Learning a flavoprotein surface, one round at a time

Our target was the C-terminal domain-containing protein of the DNA/pantothenate metabolism flavoprotein family from Phycisphaerae, and the stretch we modelled may be just one domain of it. Everything I describe, structures and outcomes alike, was computed rather than measured, so experiments could tell a different story.

The target sequence: MTPSTSHEPRILITAGPTLEHLDPVRGILNRSSGKMGLALAKACSERGFPVQVLLGPVESSMQDEFRKHGQVAAYQTSGELEGLLAKFWPKHDLLFMAAAVSDLRPTEISESKLPRSAVSIQLEPVPDLLALLAKEWPSHGIRIGFALECEDQLLSRARKKLESKACHAIAANPLATVGSDAVSGTWITPEGQVALGQLEKSQYAVELLDRSLQLWSDESG

The binder was a minibinder of 67 residues, and it started here: MRTFTLHIDFASLPPGARITLRAGDEEFDYVLVDREEDRDDDRVLFRFRSSDDSLPELEFDVDVSDR

The site on the target had two main parts. One was a strand running from about Leu22 to Ile28, continuing into a loop through Arg31. The other was the strand from Val119 to Pro125. Greasy residues such as Leu22, Ile28, Ile121 and Leu123 sat among positive ones, namely Arg26, Arg31, Lys113 and Arg116. The binder met the second part with its first strand, where Phe4, Leu6 and Ile8 made backbone hydrogen bonds. It met the first part with its fifth strand, around Glu59 to Val62. In each round, mutations were made in the best design so far, which I'll call the parent.

The first round combined Asp9Phe and Asp63Ile. The binder's Asp9 lay in a loop against the target's Ser117 and Ala118, while Asp63 paired backbone to backbone with Val25 and rested on it. Predicted engagement of the target by the Asp9Phe/Asp63Ile variant waned severely, and the parent stayed. The model no longer placed the binder reliably, so there were no new contacts to read. One possible reason is that a large, greasy ring suited the polar neighborhood of position 9 poorly.

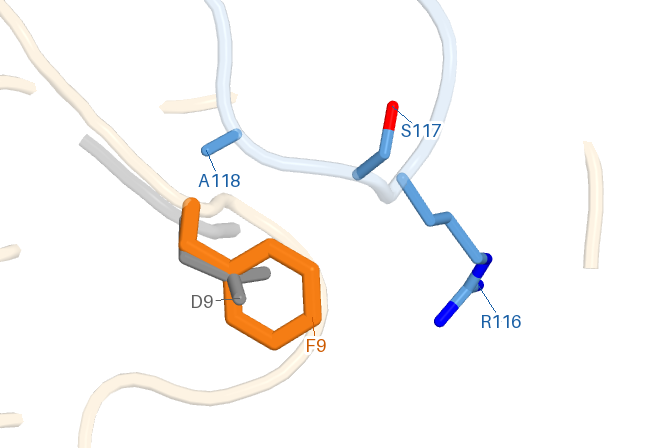
Asp9Phe, with the old side chain in gray, the new one in orange and the target's Arg116, Ser117 and Ala118 in blue. In every panel, a dashed line is a polar contact in that particular model; the text goes by what most predictions agree on, which may be fewer bonds.

Next came Phe4Leu with Glu57Asp. The binder's Phe4, on the first strand, covered the target's Leu104 and Pro125 and paired with the backbone of Leu123. Glu57, in a loop, only grazed Asn30. Our calculations indicated that Phe4Leu/Glu57Asp strongly disfavored complex formation with the target, so the parent was kept. Again the pose could not be trusted. Leucine is smaller than phenylalanine and lacks its ring, which may have left Leu104 and Pro125 less well covered.

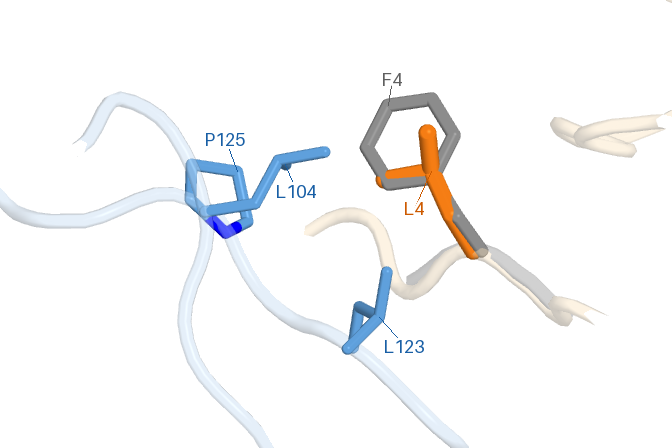
Phe4Leu, shown with the target's Leu104, Leu123 and Pro125.

The third round paired Glu36Arg with Phe60Leu. The binder's Glu36, on its third strand, formed a salt bridge with the target's Arg31, and Phe60, on the fifth, lay against Ile28. Owing to Glu36Arg and Phe60Leu, the complex was predicted to weaken, and the parent stood. No dependable pose came out. Putting a positive charge where a negative one had faced Arg31 probably hurt, though the pair can't tell us how much each change mattered.

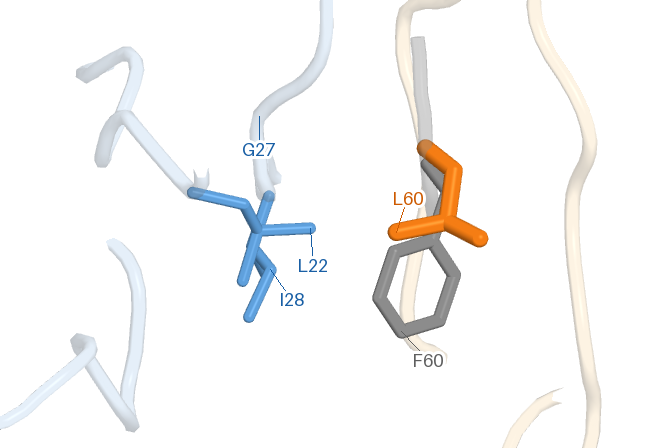
Phe60Leu, shown with the target's Leu22, Gly27 and Ile28.

Then we looked at Glu59Arg with Asp63Gly. The binder's Glu59 paired with the backbone of Leu29, lay against Leu29 and Arg31, and used its side chain to bond to Arg31's backbone. Asp63 still had its backbone bond and contact with Val25. Predicted engagement of the target by the Glu59Arg/Asp63Gly variant waned, and the parent remained. Both backbone pairings survived, but Arg59 now leaned on Leu29 and Asn30 and no longer on Arg31. Like charges repel, which may be why.

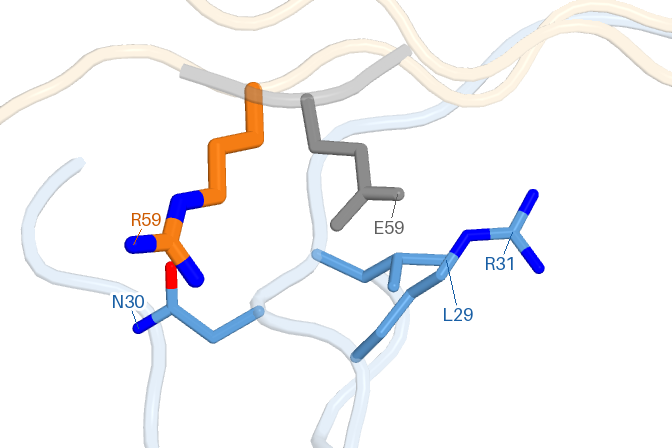
Glu59Arg, shown with the target's Leu29, Asn30 and Arg31.

The following round returned to position 9 with Asp9Asn, alongside Leu45Trp. Asp9 touched Ser117 and Ala118, and the binder's Leu45, on its fourth strand, rested on the target's Arg31. Our calculations indicated that Asp9Asn/Leu45Trp favored complex formation with the target, clearly so, and this variant became the parent. Asn9 kept the same two neighbors, and Trp45 still covered Arg31. The broader aromatic surface of tryptophan over that arginine is a plausible source of the gain, though the two changes were never separated.

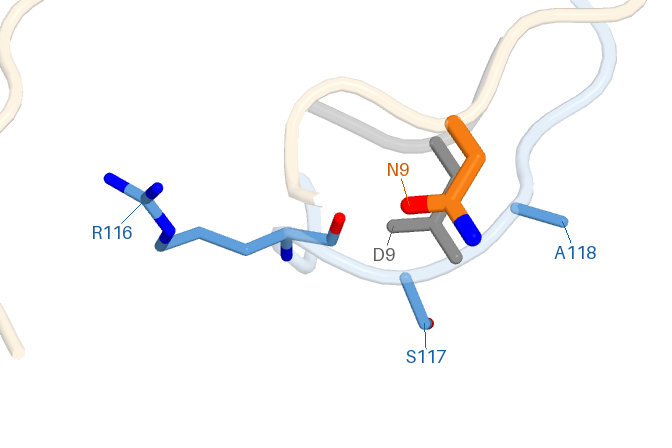
Asp9Asn, shown with the target's Arg116, Ser117 and Ala118.

On that parent we placed Asp40Glu and Asp61Ala. Asp40, in a loop, had no lasting contact with the target. Asp61, on the fifth strand, paired with the backbone of Gly27. Owing to Asp40Glu and Asp61Ala, the complex was predicted to strengthen plainly, and the double mutant was carried forward. Ala61 kept the bond to Gly27, so the acidic side chain was apparently not needed there. Elsewhere contacts were both won and lost: Asp66 reached Val25 and Lys113, while Ala11 let go of Arg116. They don't really explain the improvement.

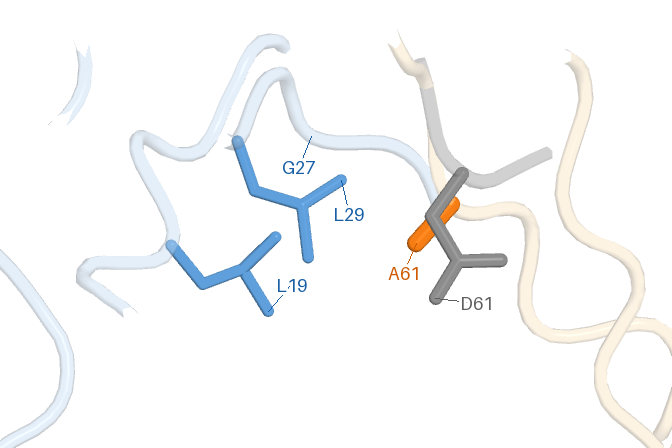
Asp61Ala, shown with the target's Leu19, Gly27 and Leu29.

The next pair was Thr3Ile and Ile8Val. The binder's Thr3 brushed Leu123, and Ile8, on the first strand, paired with the backbone of Val119. Predicted engagement of the target by the Thr3Ile/Ile8Val variant waned sharply, and the parent held. Ile3 now lay on Gln122 and Val8 kept its backbone bond, but Leu6 slipped off Ile121 and Asp66 lost its bond to Lys113. Valine is slightly smaller than isoleucine, yet that alone hardly accounts for so large a drop.

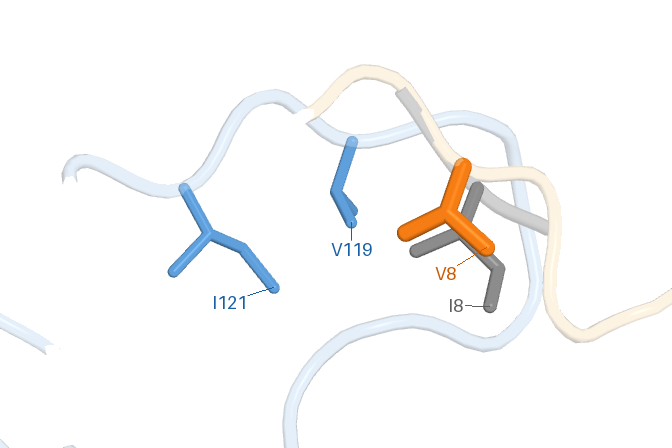
Ile8Val, shown with the target's Val119 and Ile121.

We then tried Leu6Ala with Arg67Gln. The binder's Leu6 paired with the backbone of Ile121 and covered both Ile121 and Leu123, while Arg67, at the chain's end, just skimmed Lys113. Our calculations indicated that Leu6Ala/Arg67Gln disfavored complex formation with the target, and the parent was retained. Ala6 held the backbone bond but no longer covered either greasy residue. The lost hydrophobic bulk is the likely reason.

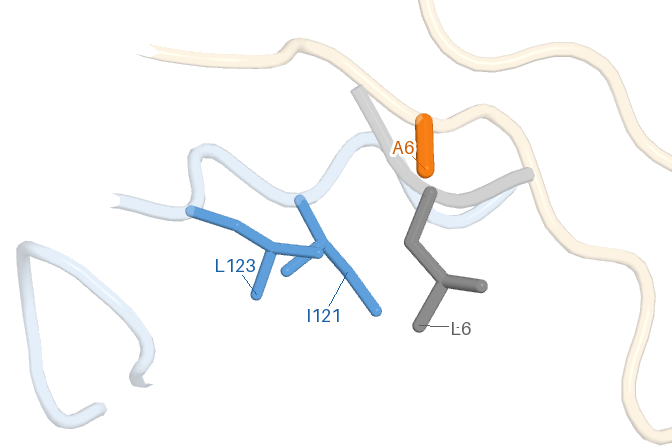
Leu6Ala, shown with the target's Ile121 and Leu123.

Thr3Ile came back, this time with Phe60Leu. Thr3 still brushed Leu123, and Phe60 now lay against both Leu22 and Ile28. Owing to Thr3Ile and Phe60Leu, the complex was predicted to stay about as it was, so the parent was not replaced. Ile3 settled on Gln122, while Leu60 made only light contacts along the target strand from Leu22 to Leu29. Perhaps the new greasy contact offset the lost ring.

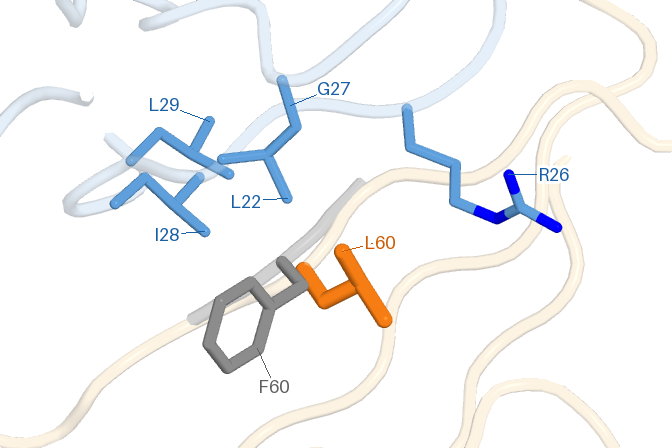
Phe60Leu in the newer parent, shown with the target's Leu22, Arg26, Gly27, Ile28 and Leu29.

Another round joined Ile8Val to Glu36Arg. Ile8 had its backbone bond to Val119, and Glu36 its salt bridge with Arg31. Predicted engagement of the target by the Ile8Val/Glu36Arg variant waned greatly, and the parent stayed in place. Val8 kept its bond, but Arg36 now sat near Arg31, positive beside positive. That repulsion probably contributed.

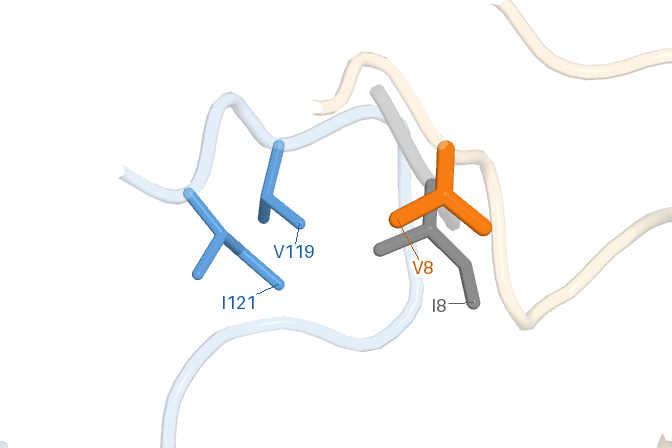
Ile8Val in the round with Glu36Arg, shown with the target's Val119 and Ile121.

Arg43Gln and Asp63Pro followed. Arg43, on the fourth strand, had bonded to Val25's backbone in the starting design but had no steady contact in this parent. Asp63 paired with Val25's backbone and rested on it. Our calculations indicated that Arg43Gln/Asp63Pro favored complex formation with the target, again plainly, and it became the new parent. Pro63 gave up the backbone bond but still covered Val25. Nearby, the binder's Asp66 formed salt bridges with Arg26 and Lys113, and these opposite charges may have more than paid for the lost bond.

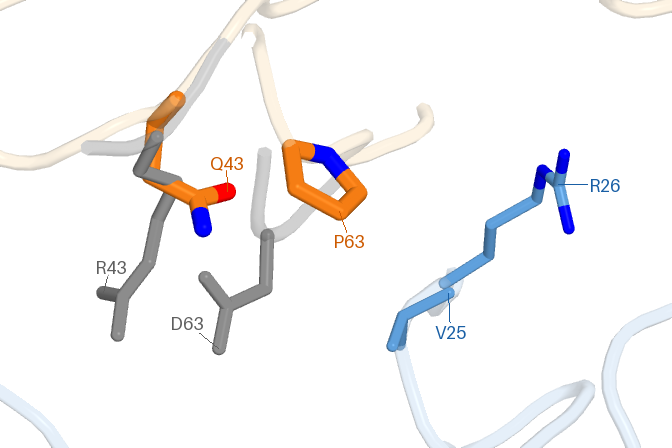
Asp63Pro and Arg43Gln, shown with the target's Val25 and Arg26.

With that parent we tested Arg2Lys and Ile8Val. The binder's Arg2 skimmed Glu124 and Pro125, and Ile8 was bonded to Val119 as before. Owing to Arg2Lys and Ile8Val, the complex was predicted to weaken, and the parent was kept. Every contact looked the same afterwards, so the contacts offer no explanation.

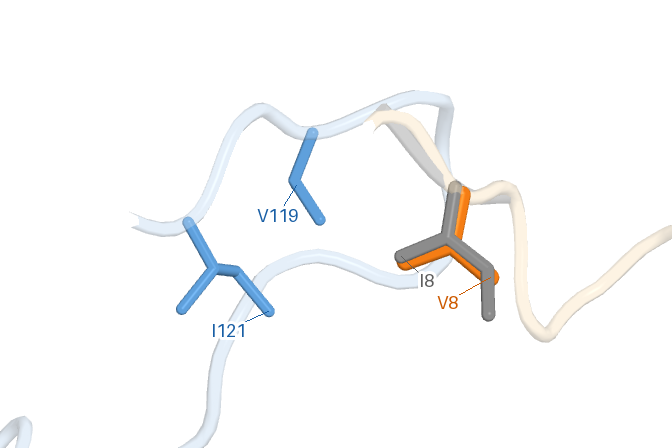
Ile8Val in the round with Arg2Lys, shown with the target's Val119 and Ile121.

Glu59Tyr and Phe60Val came next. The binder's Glu59 now had a salt bridge with Arg31 on top of its earlier bonds, and Phe60 covered Leu22 and Ile28. Predicted engagement of the target by the Glu59Tyr/Phe60Val variant waned, and the parent held. Tyr59 still paired with Leu29 and touched Arg31, but the salt bridge was gone, and Val60 only grazed Gly27 and Ile28. Lost charge and lost bulk may both have mattered.

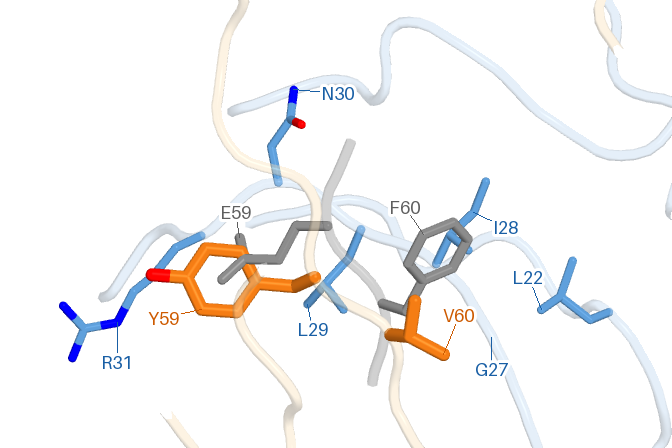
Glu59Tyr and Phe60Val, shown with the target's Leu22, Gly27, Ile28, Leu29, Asn30 and Arg31.

Then Thr3Ile was joined to Glu36Arg. Thr3 lightly touched residues from Thr107 to Glu124, and Glu36 held its salt bridge to Arg31. Our calculations indicated that Thr3Ile/Glu36Arg disfavored complex formation with the target, and the parent remained. Ile3 gained contact with Gln122 and Glu124, but Arg36 again faced Arg31 with a like charge, the likelier culprit.

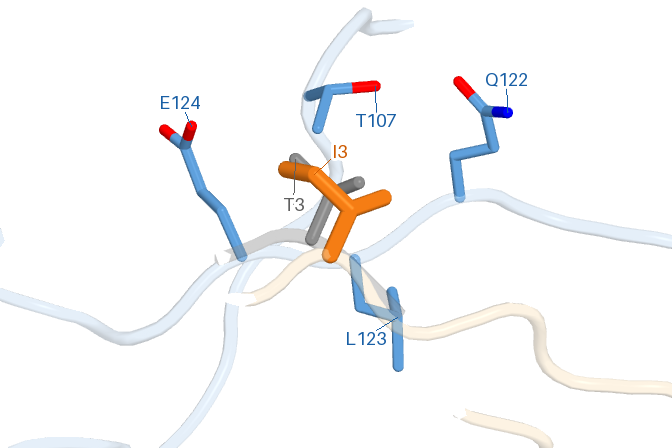
Thr3Ile, shown with the target's Thr107, Gln122, Leu123 and Glu124.

The next round put Leu6Glu together with Phe10Arg. Leu6 covered Ile121 and Leu123, and the binder's Phe10, in a loop, lay against Leu22 and Arg26. Owing to Leu6Glu and Phe10Arg, the complex was predicted to weaken drastically, and the parent stood. No reliable pose remained. Charged side chains had replaced greasy ones at both positions, which probably suited this surface badly.

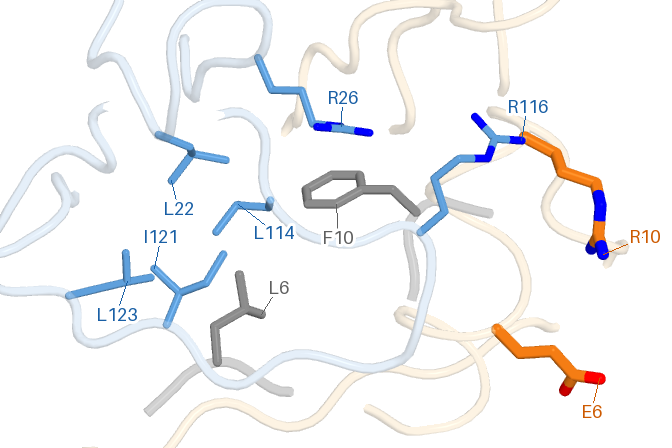
Phe10Arg and Leu6Glu, laid onto the earlier design's pose, with the target's Leu22, Arg26, Leu114, Arg116, Ile121 and Leu123.

That left the parent from the Arg43Gln/Asp63Pro round as the best overall, predicted to bind far better than the starting design. It carried Asp9Asn, Asp40Glu, Arg43Gln, Leu45Trp, Asp61Ala and Asp63Pro.

The best design: MRTFTLHINFASLPPGARITLRAGDEEFDYVLVDREEDREDDQVWFRFRSSDDSLPELEFAVPVSDR

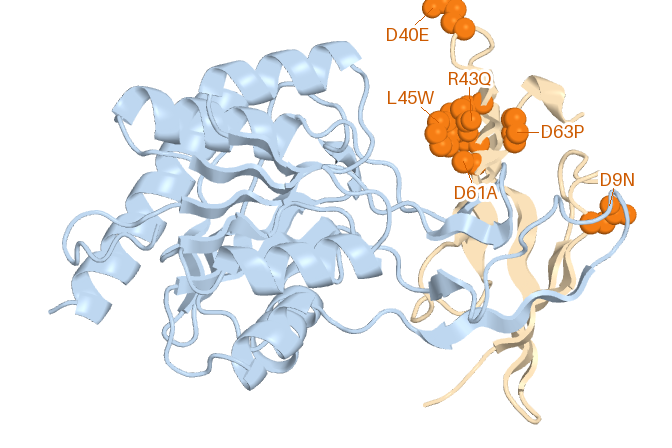
The whole complex, with the target in pale blue, the binder in pale orange and the side chains that differ from the start as orange spheres.

So what did this target want from a binder, as far as the predictions go? Along the first strand they favored keeping greasy side chains: a full-sized leucine at 6, where both alanine and glutamate came out worse, and probably phenylalanine at 4. Isoleucine at 8 looked worth keeping too, since valine was in a losing pair each time, though never tested alone. Phenylalanine at 10 was probably better than arginine.

Facing the target's Arg31, they favored glutamate at 36 and 59 and a broad aromatic at 45. Arginine at 36 lost in all three of its pairings, and both arginine and tyrosine lost at 59. Position 60 seemed to want a greasy residue of some size: leucine lost once and broke even once, and valine lost. Aspartate at 66 was never changed, but it ended up well placed between Arg26 and Lys113.

At the edges, asparagine fared well at 9 where phenylalanine did not, alanine was accepted at 61, and proline at 63 did better than isoleucine or glycine, each with a different partner. What the predictions advise against is positive charge near Arg31, charge in the greasy patch around Ile121 and Leu123, and trimming the side chains that cover it. Because every round changed two residues, hold the individual lessons a little loosely.